The binder covers a patch where a helix and a stretch of beta strand lie side by side on the target, a CinA C-terminal domain-containing protein from the Terrabacteria group. The surface mixes acidic and basic side chains with a few hydrophobic ones. The binder is a 92-residue helical miniprotein that meets it mainly with its second and fourth helices.

Target sequence: MKRVVDRLCKLKKTIATMESCTGGGVANEITNIPGASEAIRFSAVTYSNEYKIKMGVPASTIDQYSVYSMETAIDMSHAISKFADSDYGIGVTGKFCKKDPANPEGRDDLVYINIYDRENQKDYGIEVHSEVTTRRKNKAKVIAAITSHLLEIVK

Starting binder: SKREAVLRRLEPYPLSEEQKRLFARAYLYYIDRTAAEHGEPSEEFKELVFRSGVRRVIERGAETDAELHAAVQEAGEEARREVARRRGARGQ

The predicted pose of the binder on its target:
Amino acid sequence: MKRVVDRLCKLKKTIATMESCTGGGVANEITNIPGASEAIRFSAVTYSNEYKIKMGVPASTIDQYSVYSMETAIDMSHAISKFADSDYGIGVTGKFCKKDPANPEGRDDLVYINIYDRENQKDYGIEVHSEVTTRRKNKAKVIAAITSHLLEIVK
Amino acid sequence: SKREAVLRRLEPYPLSEEQKRLFARAYLYYIDRTAAEHGEPSEEFKELVFRSGVRRVIERGAETDAELHAAVQEAGEEARREVARRRGARGQ
């Protein structure tokens, strides 16, 4: 994550995250880097469908595609980039190998991630297979995948 | 339904049933978002996105939701350029 934050600061670009299953872990890893306040000014943990909608995810996306979907991750990333006026937005939604009776659709073992480059209006989707392990370890796996992809995107 | 119509159009293509399902989702999401942001796209644009999108899925062997969305998004970028080229060629 250090190299990502250093590049963002050098480019004078900002990033924001709308996180669900990672619980703010992506933003936490960014803020661990000295100087990160220049790169990240706002992120949201939208742990319910209601608050995803309040933060700008269209209700129709959740209704048509499920909250656990690539489409919802894309809309989360767009919504947070718009809200925070950031150059990059990250949306994270999915399941850590556990059923959700309130939202039974979607894969039980997938986390959907989108990285949105607002200037270029480009989406970079990522799917991470969660494992039967602790939630902490699954969050770390997701954060590692996001970091790896950000190193390819932020230049 | 729109999804059923797209799935029927996909029948002759050498795609798995899962690829067809994922393509239909990505295609309709892309067209709906495009319509919301820029107004209803032309039938010409929709056709170009469909054909270029299917071609990209086949050539890449795209199999995941993320890969299907990437193929459709790139097809949309190509379609936008092609429509612009055609309008320039007509002197409009």
């Amino acid at each position: 994550m250090k190299r990502v934050v250093d590049r963002l600061c050098k480019l004078k670009k900002t990033i924001a995250t709308m996180e669900s299953c990672t619980g703010g872990g992506v933003a936490n890893e960014i803020t661990n880097i000295p100087g990160a306040s220049e790169a990240i000014r706002f992120s949201a943990v939208t742990y319910s469908n209601e608050y995803k909608i309040k933060m700008g995810v269209p209700a129709s996306t959740i209704d048509q595609y499920s909250v656990y979907s690539m489409e919802t991750a894309i809309d989360m990333s767009h919504a947070i980039s718009k809200f925070a006026d950031s150059d990059y937005g990250i949306g994270v939604t999915g399941k850590f190998c556990k059923k959700d009776p309130a939202n039974p659709e979607g894969r039980d073992d997938l986390v959907y991630i989108n990285i949105y480059d607002r200037e270029n209006q480009k989406d970079y989707g990522i799917e991470v297979h969660s494992e039967v392990t602790t939630r902490r370890k699954n969050k770390a796996k997701v954060i590692a995948a996001i970091t790896s992809h950000l190193l390819e995107i932020v230049k | 339904s729109k999804r059923e119509a797209v799935l029927r159009r996909l029948e002759p293509y050498p795609l798995s049933e899962e690829q067809k399902r994922l393509f239909a989702r990505a295609y309709l999401y892309y067209i709906d978002r495009t319509a919301a942001e820029h107004g209803e796209p032309s039938e010409e644009f929709k056709e170009l996105v469909f054909r270029s999108g299917v071609r990209r899925v086949i050539e890449r062997g795209a199999e995941t939701d993320a890969e299907l969305h990437a193929a459709v998004q790139e097809a949309g970028e190509e379609a936008r350029r092609e429509v612009a080229r055609r309008r320039g060629a007509r002197g409009q």

Every structure and binding outcome here is computed, and none is measured. Each variant makes one edit to the parent, meaning the best design so far.

## Variant 1: Y29L

Can leucine stand in for the tyrosine at position 29, on the binder's second helix?

Result: Y29L is predicted to weaken binding sharply. In the parent, Y29 lies against the target's Y65, E71, I74 and D75, with a hydrogen bond to D75 and a backbone hydrogen bond to Y65. The variant yields no reliable bound structure. Leucine has neither a flat ring nor a polar tip, and either loss could matter.

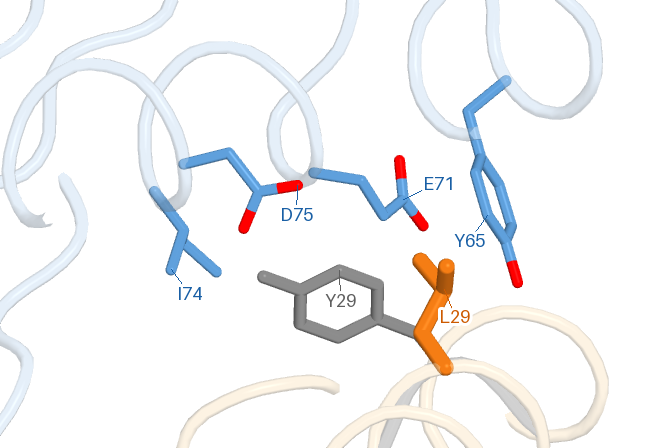
Y29L laid onto the parent's pose near target Y65, E71, I74 and D75, with the old side chain in gray, the new one in orange and target residues in blue. These views use one predicted model apiece and draw its polar contacts as dashes; the text follows the consensus of the predictions, so the two can differ.

## Variant 2: R25Y

What if the binder's R25, one turn earlier, becomes tyrosine?

Result: Predicted affinity is much lower with R25Y. The arginine rests against the target's Y65 and forms a salt bridge with E71. A neutral tyrosine cannot supply that charge pairing, which may be why the model no longer places the binder with confidence.

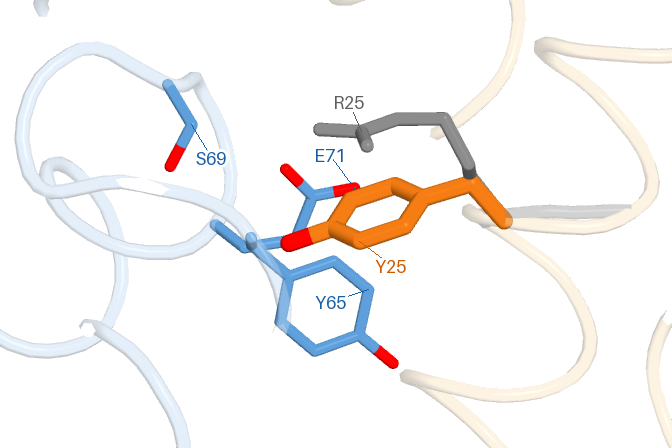
R25Y overlaid on the parent's pose, with target Y65, S69 and E71.

## Variant 3: Y29D

How does a small, acidic residue fare at binder position 29?

Result: The predicted effect of Y29D is strongly negative. No dependable pose emerges, so the explanation rests on chemistry. Aspartate gives up the ring's broad contact surface and would bring negative charge toward the target's E71 and D75.

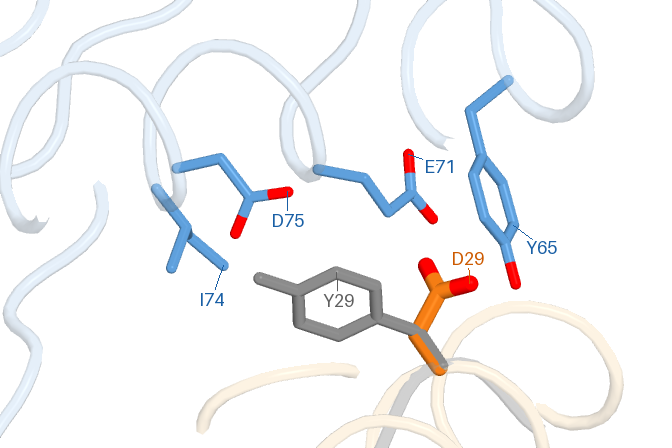
Y29D superimposed on the parent's pose, beside target Y65, E71, I74 and D75.

## Variant 4: Q73E

On the binder's fourth helix, can glutamate replace the similarly shaped Q73?

Result: Q73E is predicted to weaken binding greatly. The parent's glutamine sits against the target's D123 and hydrogen bonds to both its side chain and its backbone. The variant's placement is uncertain. Glutamate lacks the amide's hydrogen bond donor and would face another acid, a plausible source of the loss.

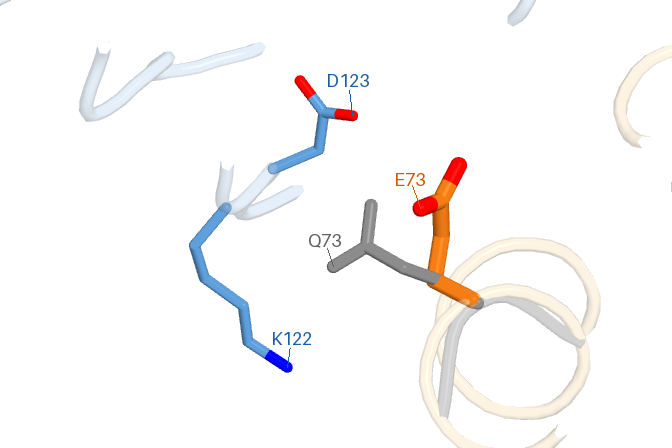
Q73E laid onto the parent's pose, next to target K122 and D123.

## Variant 5: A26I

What happens when A26, on the binder's second helix, grows into isoleucine?

Result: Predicted affinity is lower for A26I. Like alanine, isoleucine only grazes the target's E71. Elsewhere, binder Q73 gains contact with target K122, but binder Y29 loses its backbone hydrogen bond to Y65 and binder D65 loses touch with M70. The extra bulk seems to shift the fit without adding useful contact of its own.

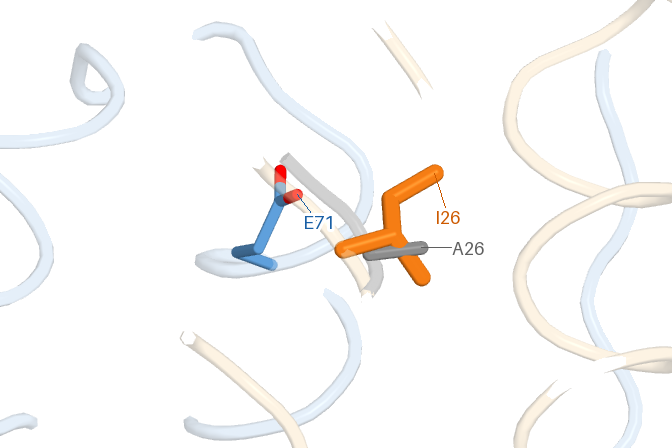
A26I shown with the target's E71.

## Variant 6: E74D

Does shortening E74, an acid on the binder's fourth helix, make a difference?

Result: E74D is predicted to strengthen binding, and it becomes the parent. Both glutamate and aspartate form a salt bridge with the target's K122, so the contacts do not explain the gain. The shorter side chain may have less flexibility to give up when it pairs.

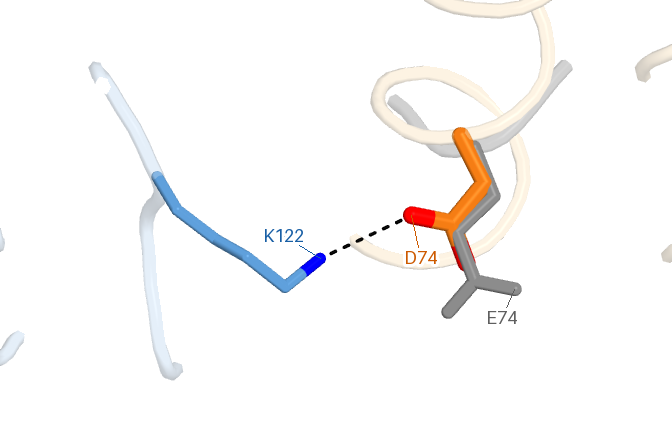
E74D shown with the target's K122.

## Variant 7: D65S

What does serine do in place of D65, near the start of the binder's fourth helix?

Result: The predicted effect is positive, so D65S joins E74D in the parent. The aspartate touches the target's M70 but sits close to the like charges of E71 and E127. Serine keeps the backbone hydrogen bond to E127, while the M70 contact passes to binder A66. Relief from charge repulsion is the likely benefit.

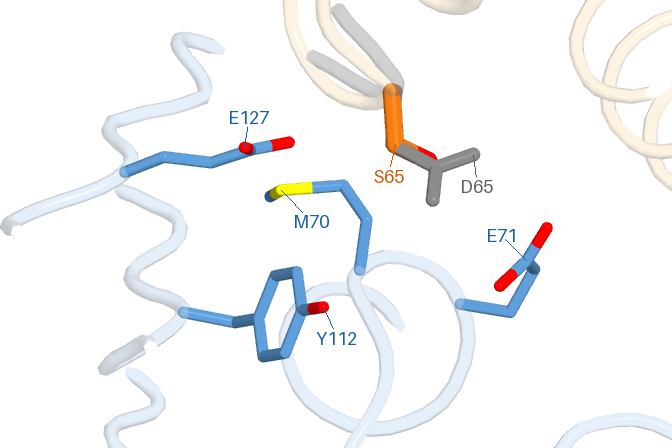
D65S among target M70, E71, Y112 and E127.

## Variant 8: Y29K

With target acids nearby, how does lysine do at binder position 29?

Result: Y29K leaves predicted affinity far lower. Lysine forms a salt bridge with the target's D75, hydrogen bonds to T61 and still touches E71. However, it loses the tyrosine's contacts with Y65 and I74. Complementary charge apparently cannot make up for the missing ring.

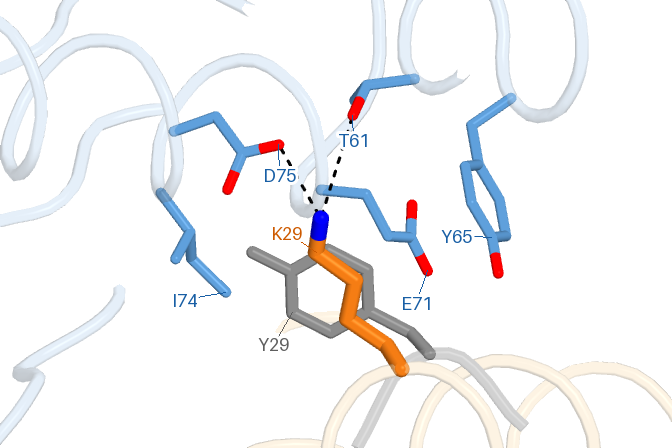
Y29K with target T61, Y65, E71, I74 and D75.

## Variant 9: Y29H

What about histidine, a smaller ring, at the same position?

Result: Y29H is predicted to strengthen binding and is carried forward with D65S and E74D. Histidine keeps the contacts with target Y65, E71, I74 and D75, including the hydrogen bond to D75. It also restores a backbone hydrogen bond to Y65 that the parent lacks.

Elsewhere, binder R3 gains a hydrogen bond to the backbone of target Q64, binder R33 loses one to H78, and the M70 contact moves from binder A66 to S65. A compact polar ring may let the helix settle more comfortably.

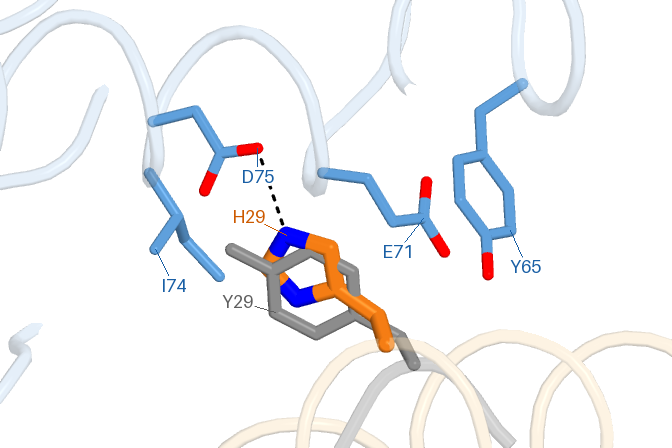
Y29H with target Y65, E71, I74 and D75.

## Variant 10: H29F

Can phenylalanine, a ring with no polar atoms, do the job of binder H29?

Result: H29F has a negative predicted effect. Phenylalanine touches the same target residues but loses the hydrogen bonds to D75 and Y65. Binder R33 switches its salt bridge from D123 to D75, R25 fits less closely against E71, and R3 lets go of Q64. This suggests that the ring serves best when it can also hydrogen bond to D75.

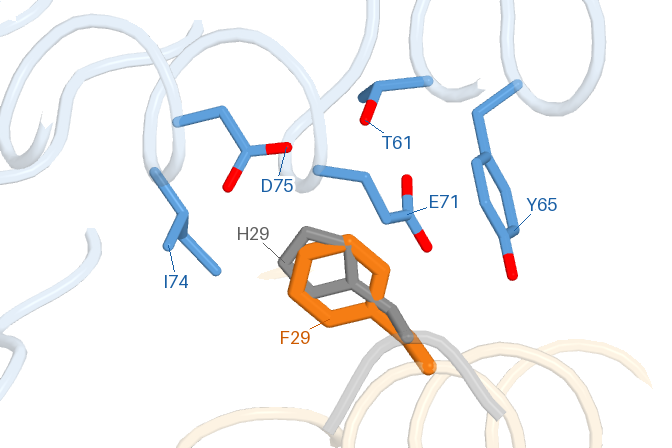
H29F with target T61, Y65, E71, I74 and D75.

## Variant 11: R3L

What follows when R3, on the binder's first helix, becomes leucine?

Result: Predicted affinity is about the same with R3L, and the parent stays. Arginine's hydrogen bond to the backbone of target Q64 disappears, and leucine makes no lasting contact with the target. That bond appears to contribute little.

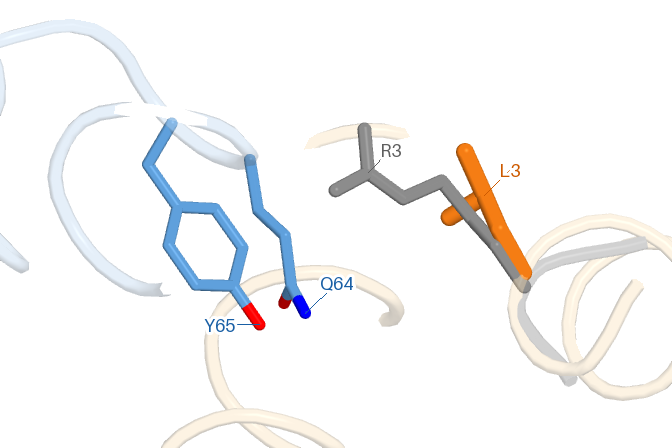
R3L near target Q64 and Y65.

## Variant 12: A66I

How does isoleucine fare in place of A66, where the binder's fourth helix meets the target's strand?

Result: A66I is predicted to weaken binding substantially. Alanine nestles against target G125 and E127, with a backbone hydrogen bond to E127. Isoleucine adds contact with I126, but the backbone bonds from both binder positions 65 and 66 to E127 vanish, as do the S65 contact with M70 and the R3 bond to Q64.

New contacts from binder R33 to target I74 and binder E37 to target H78 do not compensate. The branched side chain probably holds the helix too far from the strand for backbone hydrogen bonding.

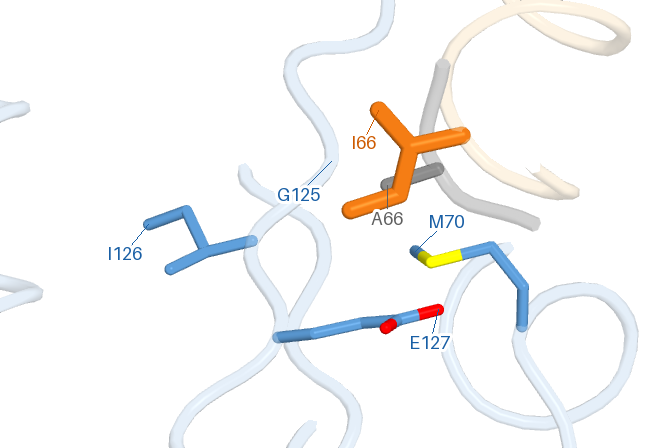
A66I with target M70, G125, I126 and E127.

## Variant 13: A26Y

What does a tyrosine do at binder position 26?

Result: Predicted affinity is far lower for A26Y. Alanine just brushes the target's E71, and with tyrosine there is no trustworthy pose to inspect. Taken with A26I, this suggests that the position has little room for a larger side chain.

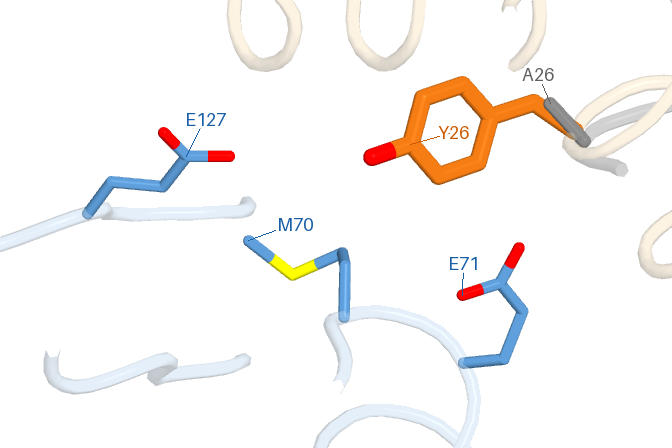
A26Y laid onto the parent's pose, near target M70, E71 and E127.

## Variant 14: R3F

Does an aromatic ring at binder position 3 change anything?

Result: R3F leaves predicted binding essentially unchanged, and the parent keeps its arginine. Like leucine, phenylalanine drops the hydrogen bond to target Q64 and finds no stable partner. The position looks peripheral.

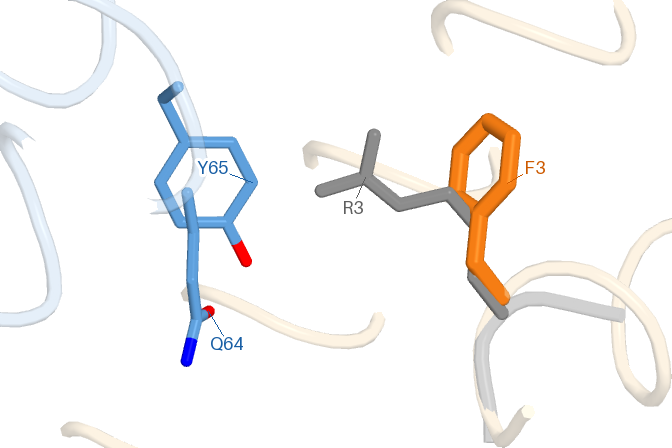
R3F near target Q64 and Y65.

## Variant 15: H29R

How does arginine, with its flat, charged tip, compare with histidine at binder position 29?

Result: H29R is predicted to weaken binding. Arginine forms a salt bridge with target D75 and touches Y65 and E71, but loses the I74 contact and the backbone bond to Y65. Binder R33 leaves H78 and D123 for D75, R3 releases Q64, and A66 picks up M70. As with lysine, a long cation seems a poor substitute for a ring that reaches I74.

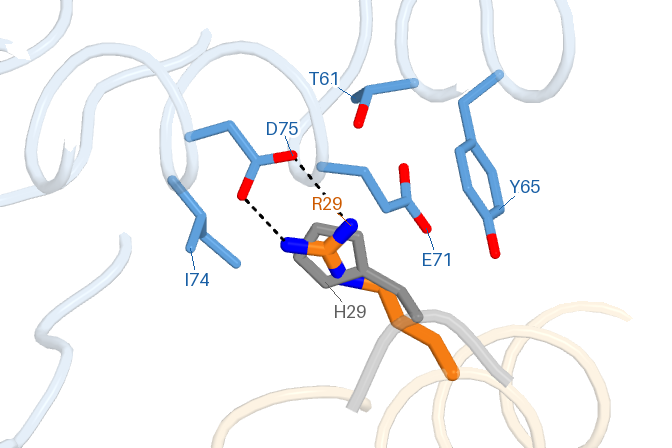
H29R with target T61, Y65, E71, I74 and D75.

## What this target wants

The best design is Y29H+D65S+E74D. Its predicted affinity is much higher than that of the starting binder, and its interface is modelled with confidence.

Final binder: SKREAVLRRLEPYPLSEEQKRLFARAYLHYIDRTAAEHGEPSEEFKELVFRSGVRRVIERGAETSAELHAAVQDAGEEARREVARRRGARGQ

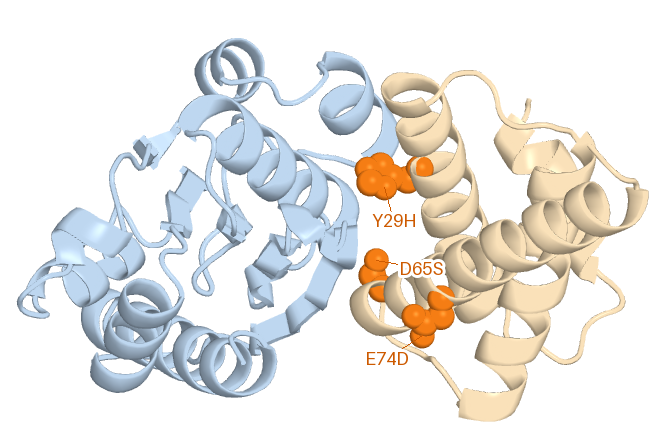
The final complex, with the target in pale blue, the binder in pale orange and the side chains that differ from the start as orange spheres.

On the binder's second helix, the predictions favor a polar ring at position 29 that lies against target Y65 and I74 and hydrogen bonds to D75. Histidine does best, followed by tyrosine. They also favor keeping arginine at 25 to pair with target E71, and alanine at 26.

On the fourth helix, they favor a neutral serine at 65 and a small alanine at 66, whose backbones bond to target E127. Glutamine suits position 73 opposite target D123, and aspartate suits 74 opposite target K122. Binder R33, H69 and E77 also contact the target in the final model, but no variant tests them. Position 3 tolerates both replacements tried.

The predictions argue against acids at binder positions 29, 65 and 73, which face the target's own acids. They also disfavor added bulk at 26 and 66, and trading the polar ring at 29 for a purely hydrophobic side chain or a long positive one.